# Substitutions in a nanobody against a YbjN domain-containing protein

The starting design was a 121-residue nanobody modelled against a YbjN domain-containing protein from Alphaproteobacteria, with its loops lying mainly across the target's strands. All structures and binding outcomes here were predicted, not measured.

Target: MTVLNLSSDVSSDLPIDIVEQFVTGQGWHFRRVEDDEMAAEFRGKWCDYSLHFCWSQELSAFHFTCAFDIKIPVHKESEVSALLSLVNDRLWLGHFLIWQDEGIPMYRYSMPLRGSGISYEQIEDLMQTALAECEKYYPTFQYVVWGDKKPKDAVEAAISDPIGEA

Starting design: EVQLVESGGGLVQPGGSLRLSCAASGSTSSFFSWAWYRQAPGKGRELVAGINLFDRTSYADSVKGRFTISRDNAKNTLYLQMNSLRPEDTAVYYCAFIRFSRADLEFKDYWGQGTLVTVSS

Co-folded model of the target and the binder:
């Protein structure tokens, strides 16, 4: 048995079964609410991120979100919209959005799987990428919302992080 | 598909207390947020308190220390205990439930009809 194929060898399972294997291996707090839906928490540098996973049988699609604990005030919506444009231009996978009436920033990724499935390695790569992007850009939302930084300056500050570029 | 019914509103004197209830019918086994909002006359609707699936709570600054949100899973009911009420707490209080729609691959919100709270002598 290889580490790379553990979940695939175990099942012809729903994608959420594979997600459960992954989050269990990470030791994350999670709750499987249906066969095709799961909520989890990722304790990150900035906050406890709210993770949500869904498999839609009807659409044959996998859907993932990672929500922040920030609530964007109405008077900052224009600035945050500009921030989203700048941040999303730098992403190769998924995108950030503001969930409309709640004003909550979140990362979203969706993938249609008709004619195929999703592998443990795809989940692993998605999670590693998505959470790294969330950790990298979370401060830009703080800078714009509470620090009154212009979006361009906020992104430049995040890119100058000591870890460097991706 | 989720129906919410608020109760417990009324007239109360400053410094008094009220307990609001929000009974849900339909499935509440998963949700992103279950929350109380309020809307005073001539003002926008504002978040008062929220709770997530892991029972993490949040509160508006104006109510911290005075209001407590909780839920009872067995009764499918959300509560708001409001203590030390002030005239500025006068508003229609709404219960909101937010969960993911697998059919549409999007989050959807559901709202109750509201319950009026009036704080006045």
């Amino acid at each position: 048995m290889t580490v790379l194929n553990l979940s695939s060898d175990v099942s012809s399972d729903l994608p959420i079964d594979i997600v459960e294997q992954f989050v269990t291996g990470q030791g994350w707090h999670f709750r499987r609410v249906e066969d095709d839906e799961m909520a989890a928490e990722f304790r990150g540098k900035w906050c406890d991120y709210s993770l949500h996973f869904c498999w839609s049988q009807e659409l044959s699609a996998f859907h993932f979100t990672c929500a922040f604990d920030i609530k964007i005030p109405v008077h900052k919506e224009s600035e945050v919209s500009a921030l989203l444009s700048l941040v999303n231009d730098r992403l190769w996978l998924g995108h950030f959005l503001i969930w409309q009436d709640e004003g909550i920033p979140m990362y979203r990724y969706s993938m249609p799987l008709r004619g195929s499935g999703i592998s443990y390695e795809q989940i692993e790569d998605l999670m590693q990428t998505a959470l790294a992007e969330c950790e990298k850009y979370y401060p830009t939302f703080q800078y714009v919302v509470w620090g009154d930084k212009k979006p361009k300056d906020a992104v430049e500050a995040a890119i100058s992080d000591p870890i460097g570029e991706a | 598909e989720v129906q919410l019914v608020e109760s417990g509103g009324g007239l109360v004197q400053p410094g008094g207390s009220l307990r609001l209830s929000c009974a849900a019918s339909g499935s509440t086994s998963s949700f992103f947020s279950w929350a109380w909002y309020r809307q005073a006359p001539g003002k926008g609707r504002e978040l008062v308190a929220g709770i997530n699936l892991f029972d993490r709570t949040s509160y508006a600054d104006s109510v911290k220390g005075r209001f407590t949100i909780s839920r009872d899973n067995a009764k499918n009911t959300l509560y708001l205990q409001m203590n030390s009420l002030r005239p500025e707490d006068t508003a229609v209080y709404y219960c909101a439930f937010i969960r993911f729609s697998r059919a549409d691959l999007e989050f959807k919100d559901y709202w109750g009809q509201g319950t009026l709270v009036t704080v006045s002598s």

Numbering is sequential along each chain, not by an antibody scheme. In the binder's CDR3, Ile98, Phe100, Leu105 and Phe107 covered a surface including target His52, His63 and Trp99, while Arg102 reached an acidic patch. Binder Phe32 in CDR1 also met target Trp99, and binder Leu53 and Phe54 in CDR2 lay against target Arg31. Each design was made from, and compared with, the best so far, called the parent.

## F107S

Serine replaced CDR3 Phe107, which had rested against target His52, Trp99 and Met106. Against the target, the F107S form was predicted to perform far worse than the parent and was dropped. No reliable pose emerged, probably because serine could not fill the space left by the ring.

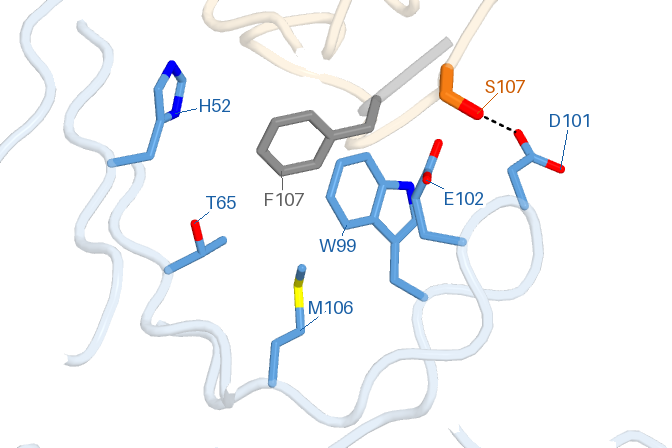
F107S near target His52, Trp99 and Met106, with the old side chain gray, the new one orange and target residues blue. Throughout, dashed lines are the polar contacts of just the one model drawn; the discussion ignores those that don't recur across predictions.

## F54H and F107Y

Histidine replaced CDR2 Phe54, which had spanned target His29 to Arg31 and Ala39 to Glu41, and binder Phe107 became tyrosine. For predicted binding, the pair was strongly detrimental and was discarded. The nanobody could not be placed confidently; the more polar ring at 54, the added hydroxyl at 107, or both may have disturbed packing.

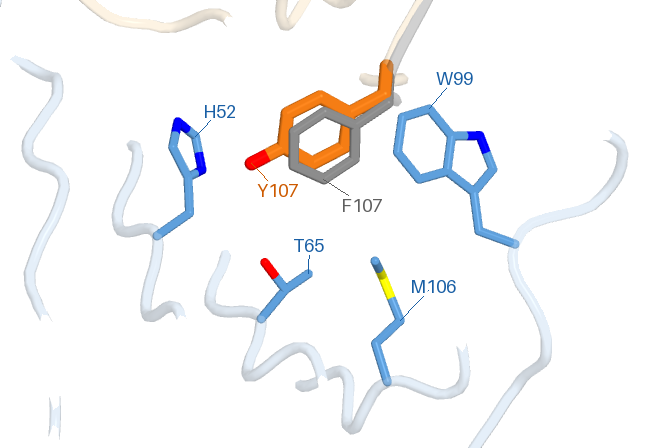
F107Y laid onto the parent's pose, near target His52, Thr65, Trp99 and Met106.

## N52I and L105S

CDR2 Asn52, which only grazed target Glu41 and Ser50, became isoleucine. CDR3 Leu105, which lay against target Ser56, Leu59 and His63, became serine. The computed effect on binding was detrimental, so the parent stayed. In a changed pose, Ile52 met target Val33 and Glu37, and Ser105 made a backbone hydrogen bond to target His29. Moving hydrophobic bulk between loops may have encouraged this shift.

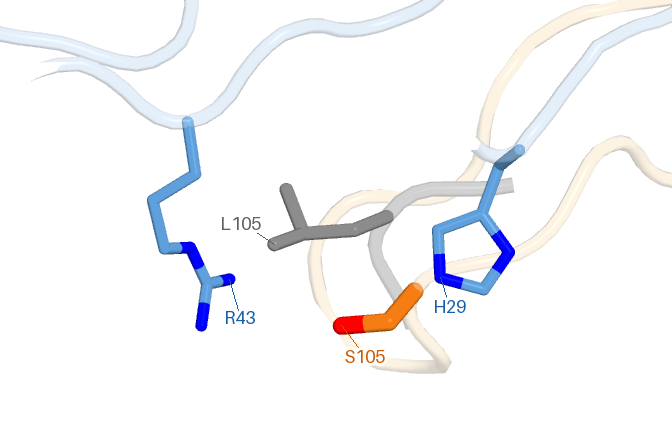
L105S near target His29 and Arg43, with the parent laid onto the new pose.

## F107K

Lysine replaced binder Phe107, the ring against target His52, Trp99 and Met106. Per the model, F107K probably impaired recognition severely, and it was not kept. There was no dependable pose, suggesting that a flexible, charged chain was a poor substitute for a flat hydrophobic face.

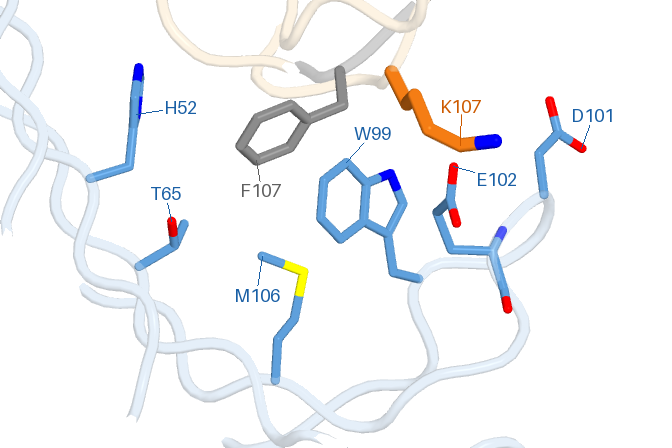
F107K among target His52, Trp99, Asp101, Glu102 and Met106.

## R102S

CDR3 Arg102 became serine. It had formed salt bridges with target Asp36 and Glu37, touched Cys54 and made a backbone hydrogen bond to Ser56. As far as predicted binding went, R102S was highly detrimental and was abandoned. No convincing pose remained, plausibly because serine lacked the charge and reach to engage the acidic pair.

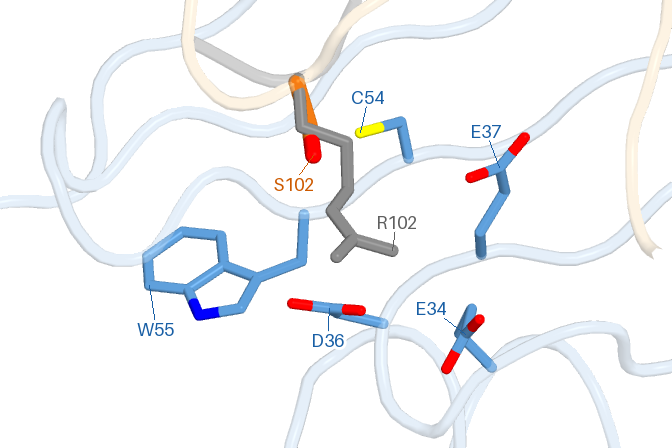
R102S laid onto the parent's pose, near target Asp36, Glu37 and Cys54.

## F32L

Leucine replaced CDR1 Phe32, which had contacted target Ala67, Trp99 and Ile104. The F32L form was predicted to perform far better and became the parent. Leu32 settled against target His52, and binder Arg56 gained packing against target Glu41. Binder Ser30 lost its contacts with target Val33 and Glu37, while framework Arg71 no longer sat near the like-charged target Arg31. The smaller side chain may have let the nanobody seat more comfortably.

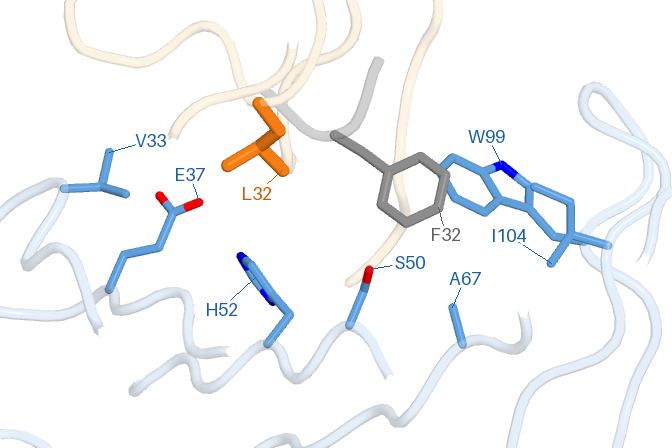
F32L with target His52, Ala67, Trp99 and Ile104.

## D109Q

Glutamine replaced CDR3 Asp109, whose negative charge lay near target Asp101 and Glu102. For modelled binding, D109Q was about neutral, and the parent was retained. Gln109 hydrogen-bonded to target Glu102, but exchanging a repulsion for this bond apparently mattered little, perhaps because water screened the charges.

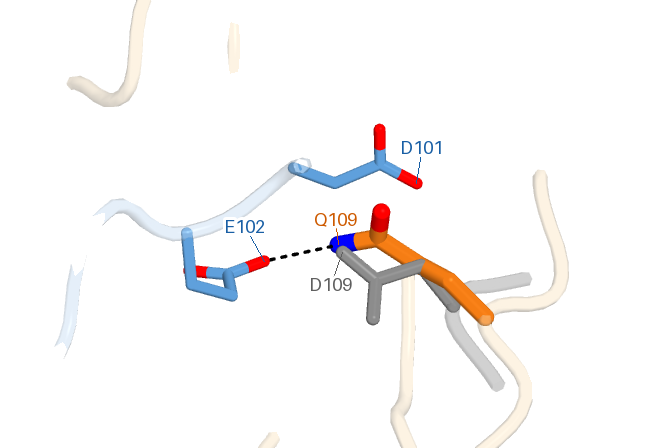
D109Q beside target Asp101 and Glu102.

## L53I and I98V

CDR2 Leu53, which touched target Arg31 and Ala39 and made a backbone hydrogen bond to Arg31, became isoleucine. CDR3 Ile98, against target Trp99 and Glu102, became valine. The predicted effect on binding was favorable, and both were carried forward. Ile53 kept only its packing against target Arg31, and Val98 only that against target Trp99. These contacts did not explain the gain, and neither substitution was tested alone.

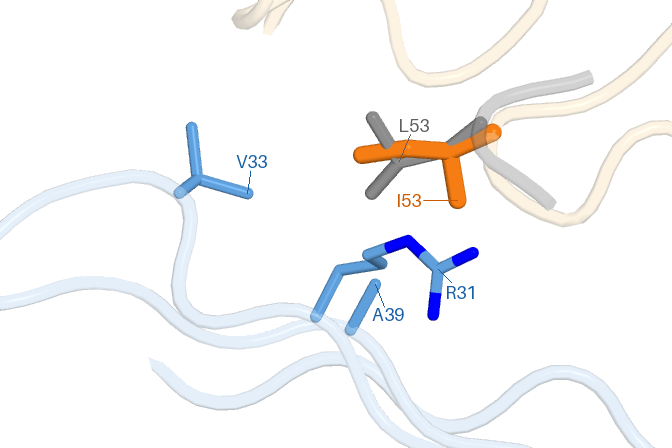
L53I beside target Arg31, Val33 and Ala39.

## F100N

Asparagine replaced CDR3 Phe100, which had nestled against target His52, Cys54 and His63. Per the model, F100N probably impaired recognition greatly, so it was set aside. No trustworthy pose was found; a small polar amide presumably could not reproduce the ring's packing on the strands.

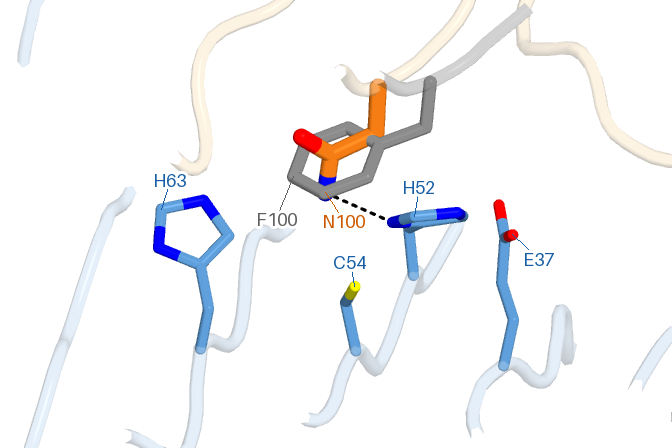
F100N near target His52, Cys54 and His63.

## R102W

Tryptophan replaced binder Arg102, still paired with target Asp36 and Glu37. As far as computed binding went, R102W was very detrimental and was rejected. Trp102 lay against target Cys54, Trp55 and Ser56, without salt bridges. Binder Ile53 gained contact with target Ala39, while binder Leu105 lost target His63. Aromatic packing seemingly could not compensate for the missing charge.

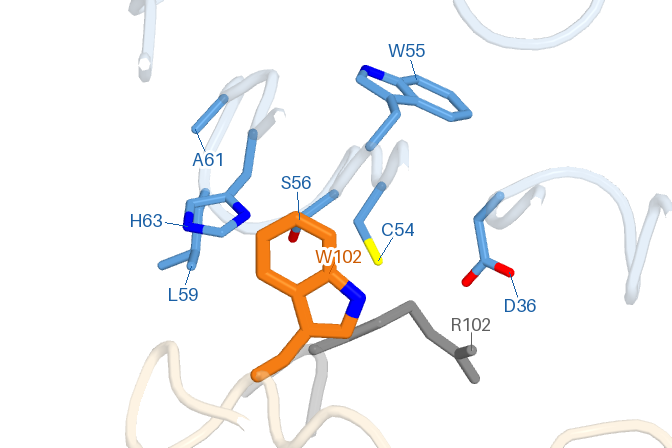
R102W near target Asp36, Cys54, Trp55 and Ser56.

## F100E and L105S

Binder Phe100, against target His52, Cys54 and His63, became glutamate, and binder Leu105, against target Leu59 and His63, became serine. This form was predicted to perform far worse than the parent and was dropped. It had no reliable pose, probably because two neighboring hydrophobic contacts were removed, though their shares could not be separated.

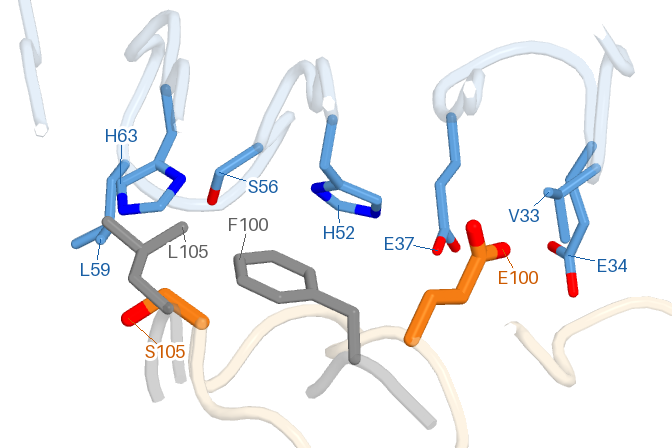
F100E and L105S laid onto the parent's pose, near target Glu37, His52, Leu59 and His63.

## R102K and D109Q

Lysine replaced binder Arg102 at target Asp36 and Glu37, and glutamine replaced binder Asp109 near target Asp101 and Glu102. For predicted binding, the pair was beneficial, and this design became the parent. Lys102 kept both salt bridges, adding packing against target Glu37 and a backbone hydrogen bond to target Ser56. Gln109 touched target Asp101 and hydrogen-bonded to Glu102. Lysine may have delivered the charge with a better fit, but D109Q had been tested alone only on an earlier parent, so credit remained with the pair.

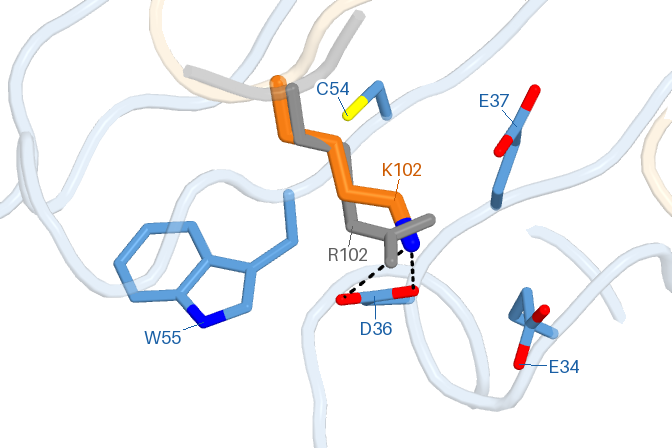
R102K beside target Asp36, Glu37 and Cys54.

## R56Y and F107L

CDR2 Arg56, salt-bridged to target Glu41 and hydrogen-bonded to His29, became tyrosine. Binder Phe107, against target His52, Thr65, Trp99 and Met106, became leucine. The modelled effect on binding was strongly detrimental, and neither was kept. Tyr56 retained both partners but not the salt bridge, and Leu107 reached only target Trp99 and Met106. Among other shifts, binder Phe54 lost target Glu41, and binder Arg71 again approached target Arg31. Lost charge pairing, reduced packing or both could have been responsible.

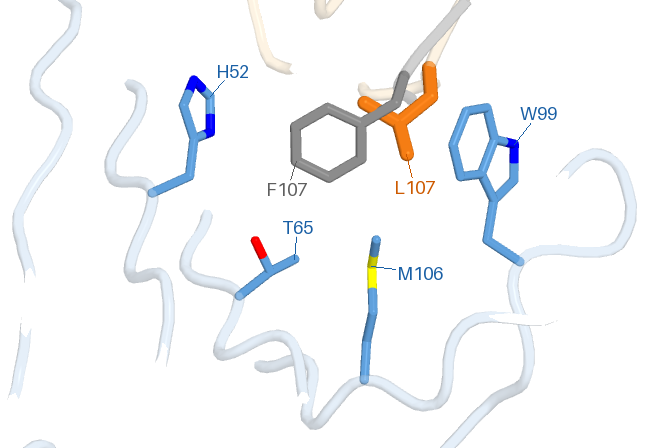
F107L with target His52, Thr65, Trp99 and Met106.

## L105H

Histidine replaced binder Leu105, which had touched target Leu59 and His63. Per the model, L105H probably impaired recognition, so leucine stayed. His105 met only target Leu59. Binder Lys102 lost its backbone hydrogen bond to target Ser56, although binder Phe107 gained one to target Trp99. The polar ring probably fitted this patch less well than leucine.

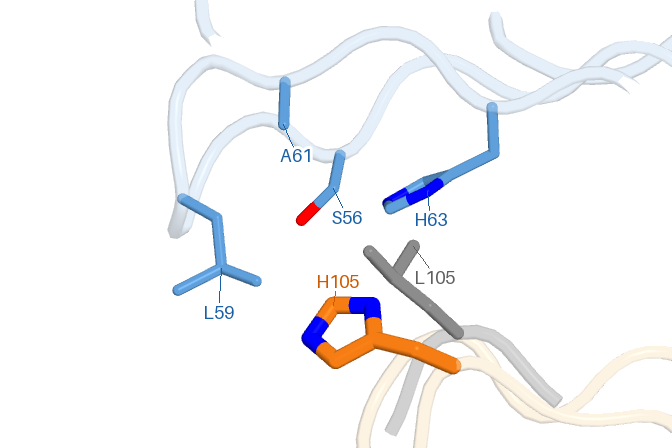
L105H near target Ser56, Leu59, Ala61 and His63.

## F107N

Asparagine replaced binder Phe107, removing the ring from target His52, Thr65, Trp99 and Met106. As far as predicted binding went, F107N was detrimental and was not adopted. Asn107 touched only target Trp99, and binder Lys102 lost its bond to target Ser56. Reduced packing was again the likely cause. The penalty was milder than with serine or lysine, possibly because this parent better tolerated the loss.

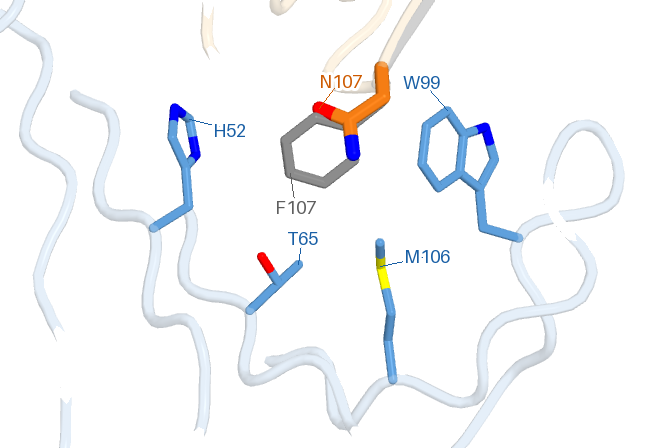
F107N with target His52, Thr65, Trp99 and Met106.

## The final design: F32L, L53I, I98V, R102K and D109Q

The best design carried these five substitutions. It had a confidently modelled interface and was predicted to bind far better than the start.

Final design: EVQLVESGGGLVQPGGSLRLSCAASGSTSSFLSWAWYRQAPGKGRELVAGINIFDRTSYADSVKGRFTISRDNAKNTLYLQMNSLRPEDTAVYYCAFVRFSKADLEFKQYWGQGTLVTVSS

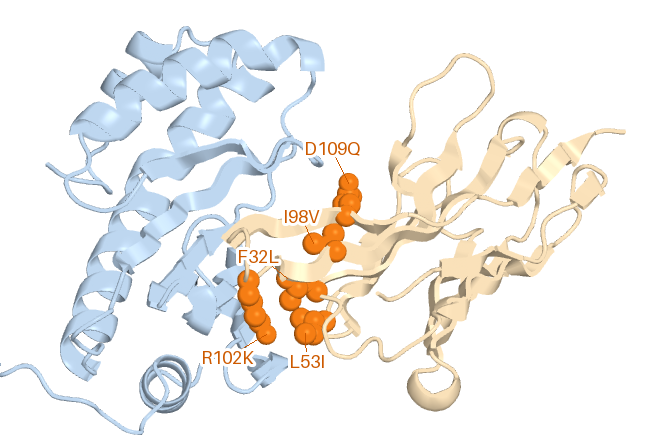
The final complex, with the target pale blue, the binder pale orange and the substituted side chains as orange spheres.

## What this target wants

The predictions favored a hydrophobic CDR3 core: Phe100 against target His52, Cys54 and His63, Leu105 against target Leu59 and His63, and Phe107 against target His52, Thr65, Trp99 and Met106. Beside it, they favored a positive side chain at binder position 102 for target Asp36 and Glu37, best as lysine accompanied by Gln109.

Leucine was preferred to phenylalanine at binder position 32, and Ile53 and Val98 were favored together. Binder Phe54 and Arg56 held the region around target His29 and Glu41, though neither was varied alone. The predictions argued against removing the charge at binder position 102, or placing small, polar or charged side chains at 100 and 107 and polar ones at 105.